The target was an anti-sigma factor antagonist from Actinomycetes, possibly a single domain of it: MHEASVDTNDDGALRVTLRGEIDFTNSTEIHKIITDAVSERRPAAVRVDLAGVTFMDSTGIGVLVDAMRVALAAQADFRVENPTRRMLDQLRTTGLLTAFGLE

The starting binder was a nanobody of 122 residues: QVQLQESGGGSVQPGGSLTLSCAASGYTGSITAIGWFRQAPGKENEGVAAIYTEDGRTTYADSVKGRFTISRDNAKDTVYLRMNSLKPEDTAIYYCASLGSGLEERFRFSYWGQGTQVTVSS

The predicted pose of the binder on its target:
Amino acid sequence: MHEASVDTNDDGALRVTLRGEIDFTNSTEIHKIITDAVSERRPAAVRVDLAGVTFMDSTGIGVLVDAMRVALAAQADFRVENPTRRMLDQLRTTGLLTAFGLE
Amino acid sequence: QVQLQESGGGSVQPGGSLTLSCAASGYTGSITAIGWFRQAPGKENEGVAAIYTEDGRTTYADSVKGRFTISRDNAKDTVYLRMNSLKPEDTAIYYCASLGSGLEERFRFSYWGQGTQVTVSS
Repeated sequence: MHEASVDTNDDGALRVTLRGEIDFTNSTEIHKIITDAVSERRPAAVRVDLAGVTFMDSTGIGVLVDAMRVALAAQADFRVENPTRRMLDQLRTTGLLTAFGLE
Repeated sequence: QVQLQESGGGSVQPGGSLTLSCAASGYTGSITAIGWFRQAPGKENEGVAAIYTEDGRTTYADSVKGRFTISRDNAKDTVYLRMNSLKPEDTAIYYCASLGSGLEERFRFSYWGQGTQVTVSS
């Protein structure tokens, strides 16, 4: 789907690239894409790139929480990368910045 | 407990209009969003539109943008989905659902109504 893609980089980390608006209309499908990729590739780390994300609702933030849970259950490191200032401010309200590797 | 009650479903010809209503009660102070979802025969449930209670922001699926409008009557705790230019592919059971503010409720729509049928056919 256009809003999400996955790659494995040279060090075995799974890179999840999110784009556009991540909300209730696509969050379930994005969660499945991430879960399937972790199950199939068994990466040592999962990194979610938010550089292209322009909006998240609470279910979009839920995609990040669920990705972290999936990664940790698979004994993979987890972090979120490249949020815009607006997204970072929004994520700050969750109390999860440290868990996401953003502070 | 949150209770959600849909109404306004029915049958209409292509190009027609319907307005769905969702009345929320029982837990309204904890609701952070109300959304509409639909399930067509043989398809998975899909999100259609949502309105966020704090700032009134609205979000729509691409398939309905420009045709559907979600709005909220703050005085009645009622959310409306005005559906214009209806197409046969809009035929589905439409569900109202709410997103809460609690730790287990804040990231997924957890409270659901029973659904109302919308049928678009000639």

The site on the target combined loops and helices. The loops supplied Asp23, Phe24, Thr25 and Asp57. The helices supplied Thr28, Glu29 and Lys32, a stretch comprising Ser58, Thr59, Ile61, Gly62, Val65, Asp66 and Arg69, and finally Thr93, Thr94 and Leu96. Residues are numbered sequentially along each chain, not by an antibody scheme.

All structures and binding effects described here were computed, and none was measured. Each candidate was made from the reference, meaning the best design up to that point, and compared with it. The first reference was the starting nanobody, which could not be placed on the target with confidence.

## Candidate 1: Gly100

Changing glycine 100 to histidine in CDR3 was predicted to improve binding. His100 made no consistent contact with the target, and there was no reliable earlier pose to compare, so contacts did not explain the gain. Replacing a flexible glycine may have restricted the loop's conformations. This candidate became the reference.

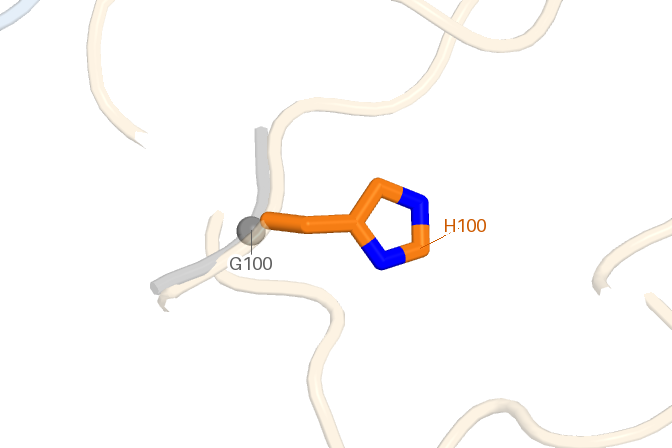
Glycine 100 to histidine, with the old side chain gray and the new one orange; target residues are blue in the close-ups, but none is near enough to be drawn here. The close-ups each come from a single predicted structure, whose polar contacts are dashed; the text follows the consensus of the predictions, so the two can differ.

## Candidate 2: Arg57 and Leu99

With arginine 57 to leucine in CDR2 and leucine 99 to glutamine in CDR3, predicted affinity rose. The binder's Arg57 had rested against target Phe55, whereas the leucine found no lasting partner. Leu99 had only grazed target Ser58, and the glutamine hydrogen-bonded to it, an amide being a natural match for a serine.

Elsewhere, binder Glu104 gained a salt bridge with target Arg69. The binder also gave up the hydrogen bond from its Tyr52 to target Asp57, the packing of its Thr59 on target Phe24, and that of its Arg106 on target Thr94. With so much rearranged, neither mutation could be credited alone. Both were carried forward.

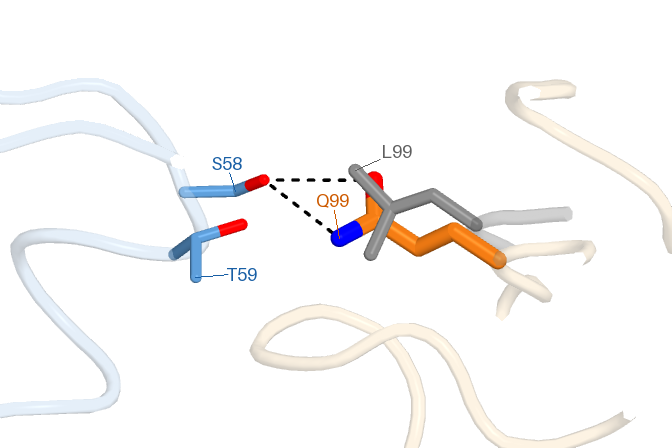
Leucine 99 to glutamine, shown with target Ser58 and Thr59.

## Candidate 3: Arg106

Mutating arginine 106 to aspartate in CDR3 was predicted to impair binding severely. The arginine had hydrogen-bonded to the backbone of target Thr94, and with aspartate the complex had no dependable pose. A short, negative side chain presumably could neither reach that backbone nor donate a hydrogen bond to it. Arg106 was retained.

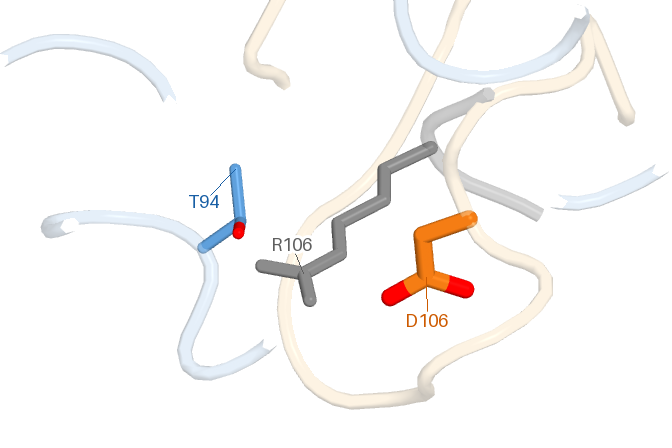
Arginine 106 to aspartate, shown with target Thr94.

## Candidate 4: Phe107

Predicted affinity fell sharply on changing phenylalanine 107 to tryptophan, also in CDR3. The phenyl ring had lain against target Ile61, Gly62, Val65, Thr94 and Leu96, a largely nonpolar patch where the glycine left room for a ring to approach the helix. The tryptophan variant could not be positioned reliably. I would infer a close fit that the larger indole did not match. The reference was unchanged.

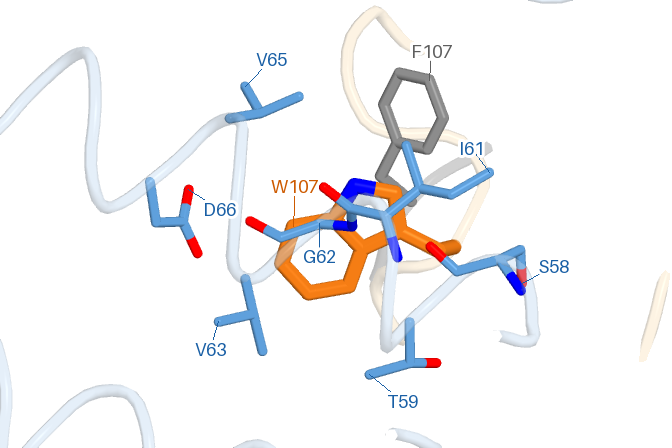
Phenylalanine 107 to tryptophan, laid onto the earlier design's pose, with target residues including Ile61, Gly62, Val65 and Asp66.

## Candidate 5: Glu104

The CDR3 mutation glutamate 104 to alanine brought a large fall in predicted affinity. Glu104 had formed the salt bridge with target Arg69, while alanine, with neither the charge nor the reach, kept no regular contact. That ion pair therefore appeared to be an important part of the interface, and the glutamate stayed.

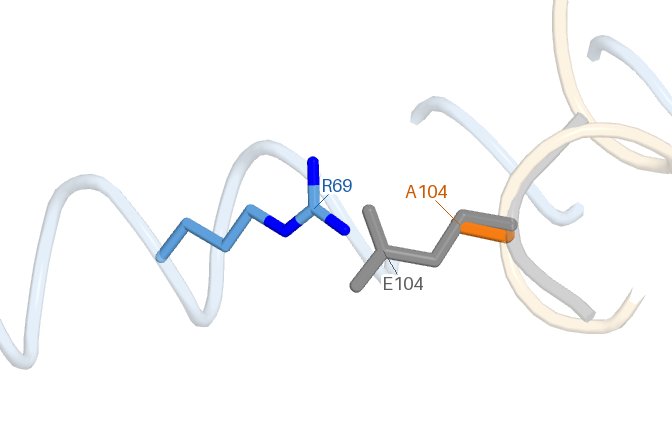
Glutamate 104 to alanine, shown with target Arg69.

## Candidate 6: Thr59

Taking the binder's threonine 59 to histidine in CDR2 was predicted to improve binding. The threonine had only brushed target Phe24, but the histidine packed against it. A flat imidazole reaches farther and offers an aromatic neighbour more surface, which plausibly accounted for the gain. His59 entered the reference.

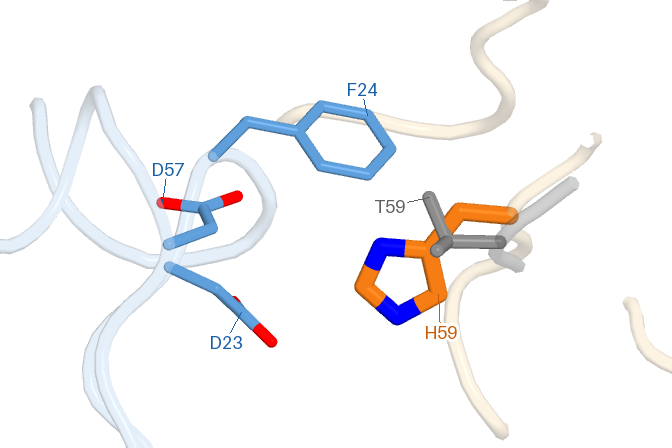
Threonine 59 to histidine, shown with target Asp23, Phe24 and Asp57.

## Candidate 7: Gly29

Predicted affinity was essentially unchanged by glycine 29 to phenylalanine in CDR1. Neither residue engaged the target in any sustained way, so the added ring apparently had nothing there to pack against. The mutation was not kept.

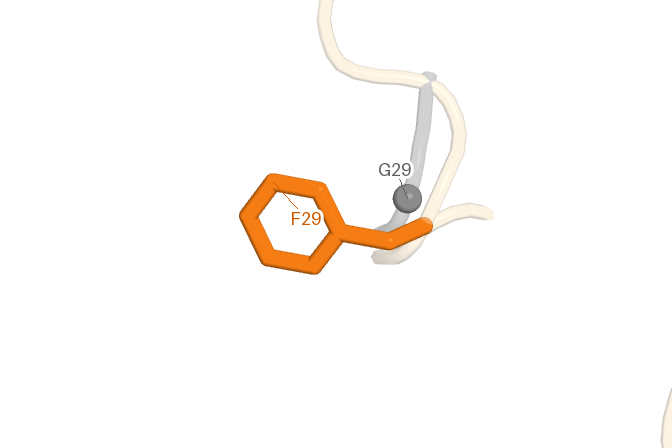
Glycine 29 to phenylalanine, with no target residue near enough to be drawn.

## Candidate 8: Ala50 and Arg106

Alanine 50 to threonine in CDR2, combined with arginine 106 to asparagine in CDR3, was predicted to impair binding greatly. In the reference, Ala50 packed on target Phe24, and Arg106 hydrogen-bonded through its own backbone to target Ser58 as well as bonding to the backbone of target Thr94. The double mutant had no well-defined placement.

Asparagine is much shorter than arginine, so the result echoed the aspartate at 106, but a branched threonine beside target Phe24 could also have contributed. The effects could not be separated, and both mutations were dropped.

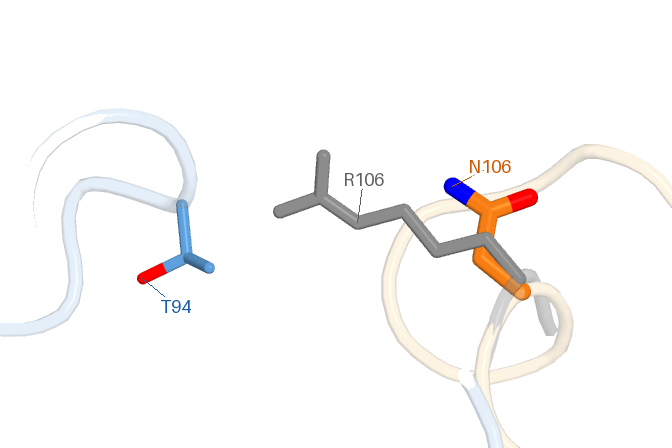
Arginine 106 to asparagine, shown with target Thr94.

## Candidate 9: Ala50

When alanine 50 to tryptophan was tried alone, predicted affinity fell steeply. The alanine's methyl group had sat against target Phe24, and with tryptophan no trustworthy pose emerged. A broad, rigid ring system probably could not be accommodated at that spot. The reference stood.

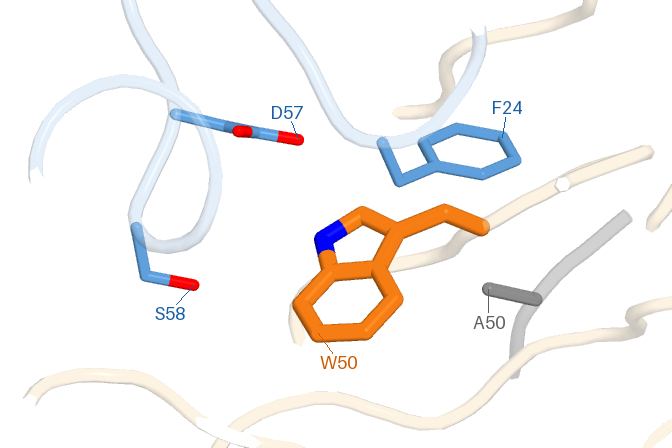
Alanine 50 to tryptophan, shown with target Phe24, Asp57 and Ser58.

## Candidate 10: Tyr52

Changing tyrosine 52 to histidine in CDR2 raised predicted affinity. By this stage the tyrosine had only a marginal contact with target Asp57, and the histidine had no persistent contact at all. The smaller ring may have suited its surroundings better, but the contacts gave no clear reason. His52 was carried forward.

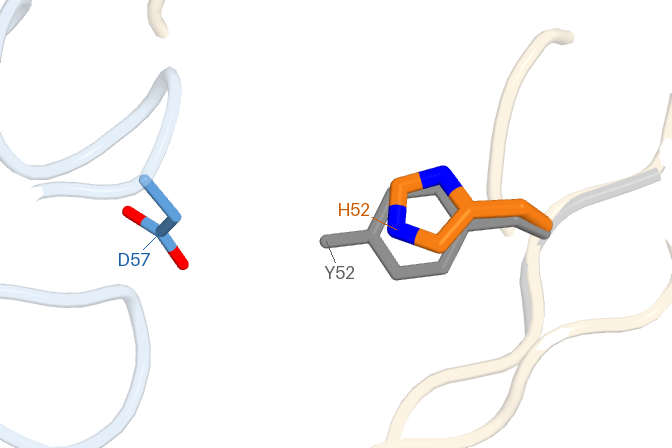
Tyrosine 52 to histidine, shown with target Asp57.

## Candidate 11: Phe107

Phenylalanine 107 to glycine was predicted to impair binding drastically. The mutation removed the ring that covered target Ile61, Gly62, Val65 and Leu96, and the nanobody no longer had a convincing placement. Together with the tryptophan result, this suggested that the patch needed filling by a side chain of about phenylalanine's size and shape. Phe107 remained.

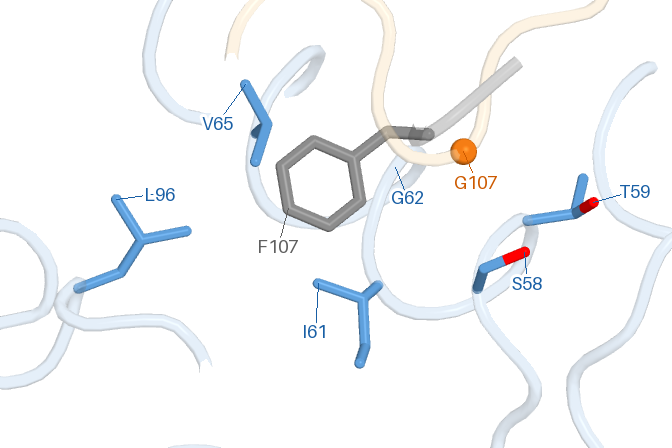
Phenylalanine 107 to glycine, with target residues including Ile61, Gly62, Val65 and Leu96.

## Candidate 12: Arg106

With arginine 106 to isoleucine, predicted affinity dropped far below that of the reference. Isoleucine preserved the main-chain hydrogen bond to target Ser58, which needs no particular side chain, but lost the bond to the backbone of target Thr94. The backbone hydrogen bond between binder Gly47 and target Thr25 also disappeared.

Aspartate, asparagine and isoleucine all lack arginine's long reach and its positively charged, hydrogen-donating tip, which seemed the likeliest common explanation. The arginine was kept.

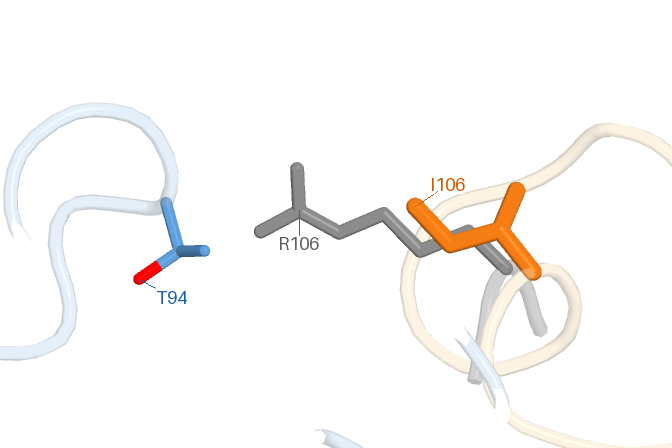
Arginine 106 to isoleucine, shown with target Thr94.

## Candidate 13: Ala50

Mutating alanine 50 to lysine was predicted to improve binding. Lysine maintained the packing on target Phe24 and added a salt bridge with target Asp57, while binder Gly47 gained a backbone-to-backbone hydrogen bond with Phe24. A slender, flexible chain could presumably lie along the ring where tryptophan had not fitted, and deliver its charge to the aspartate. This candidate became the reference.

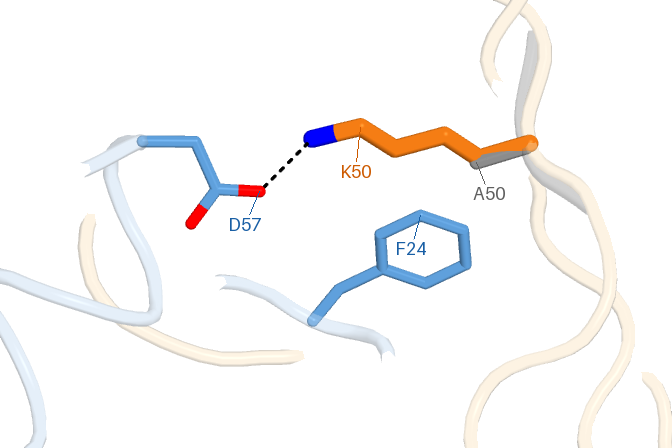
Alanine 50 to lysine, shown with target Phe24 and Asp57.

## Candidate 14: Arg108

Arginine 108 to lysine in CDR3 left predicted affinity about the same. The arginine had formed a salt bridge with target Asp66 but also lay near the like charge of target Arg69. Lysine did neither, and only skimmed target Thr59. Losing an attraction and a repulsion together may have roughly cancelled out. The reference kept Arg108.

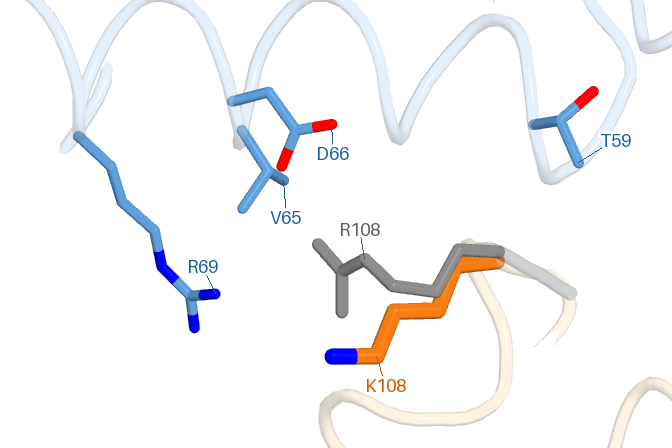
Arginine 108 to lysine, shown with target Thr59, Val65, Asp66 and Arg69.

## Candidate 15: Lys50

Predicted affinity fell with lysine 50 to glycine. The salt bridge with target Asp57 was gone, the packing on target Phe24 dwindled to a slight touch, and binder Glu44 lost its packing on target Glu29. This was consistent with both the lysine's charge and its hydrocarbon chain being useful. Lys50 stayed.

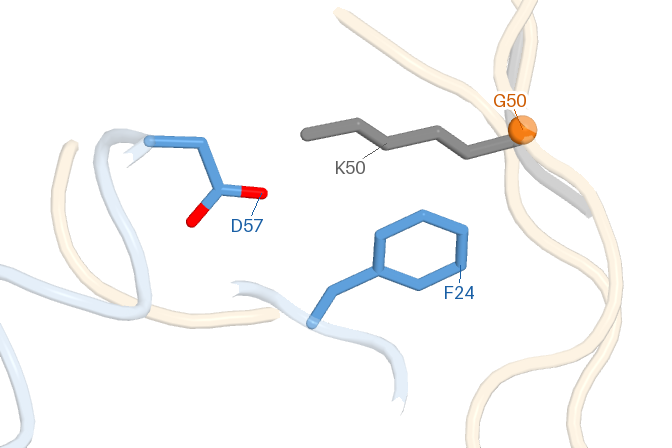
Lysine 50 to glycine, shown with target Phe24 and Asp57.

## Candidate 16: Lys50 and Gln99

Pairing lysine 50 to isoleucine with glutamine 99 to leucine was predicted to impair binding heavily. Lys50 had engaged target Phe24 and Asp57, and Gln99 had hydrogen-bonded to target Ser58. The double mutant's position on the target was uncertain. Neither nonpolar side chain could replace the polar interaction it removed, and branching at 50 may have been awkward, but the loss could not be assigned to either mutation. Neither was adopted.

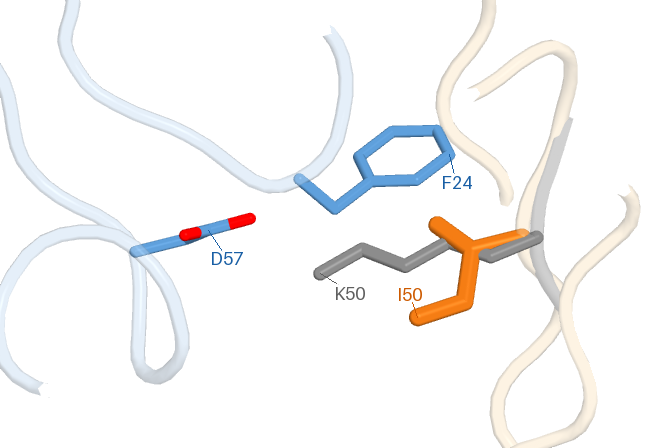
Lysine 50 to isoleucine, laid onto the earlier design's pose, with target Phe24 and Asp57.

## The resulting design

The best design overall was candidate 13: QVQLQESGGGSVQPGGSLTLSCAASGYTGSITAIGWFRQAPGKENEGVAKIHTEDGLTHYADSVKGRFTISRDNAKDTVYLRMNSLKPEDTAIYYCASQHSGLEERFRFSYWGQGTQVTVSS

It differed from the start by Lys50, His52, Leu57, His59, Gln99 and His100. Its predicted binding was far better, and its interface was modelled with confidence.

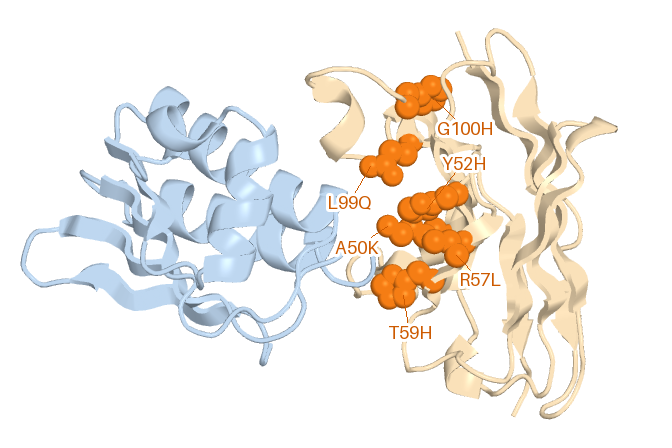
The whole final complex, with the target pale blue, the binder pale orange and the side chains that differ from the start as orange spheres.

## What the target favored

On the target's helices, the predictions favored a CDR3 with phenylalanine at 107 over target Ile61, Gly62, Val65, Thr94 and Leu96, arginine at 106 reaching the backbone of target Thr94, and glutamate at 104 paired with target Arg69. Binder Gln99 offered target Ser58 a polar partner, though its effect was never isolated, and binder Phe109 packed on target Thr59. Either arginine or lysine served at 108.

Around target Phe24, they favored a slim, positive side chain at binder position 50 that could also reach target Asp57, and a histidine ring at 59. The framework completed this side, although none of these positions was varied: Phe37 packed on target Phe24, the Gly47 backbone bonded to those of target Phe24 and Thr25, Ala61 lay against target Thr25, Asn45 against target Thr28, and Glu44 against target Glu29 and Lys32. Histidines at binder positions 52 and 100 were also preferred, for reasons the contacts did not reveal.

The predictions argued against enlarging or removing the ring at 107, shortening the arginine at 106, stripping the acid from 104, and placing either rigid bulk or glycine at 50.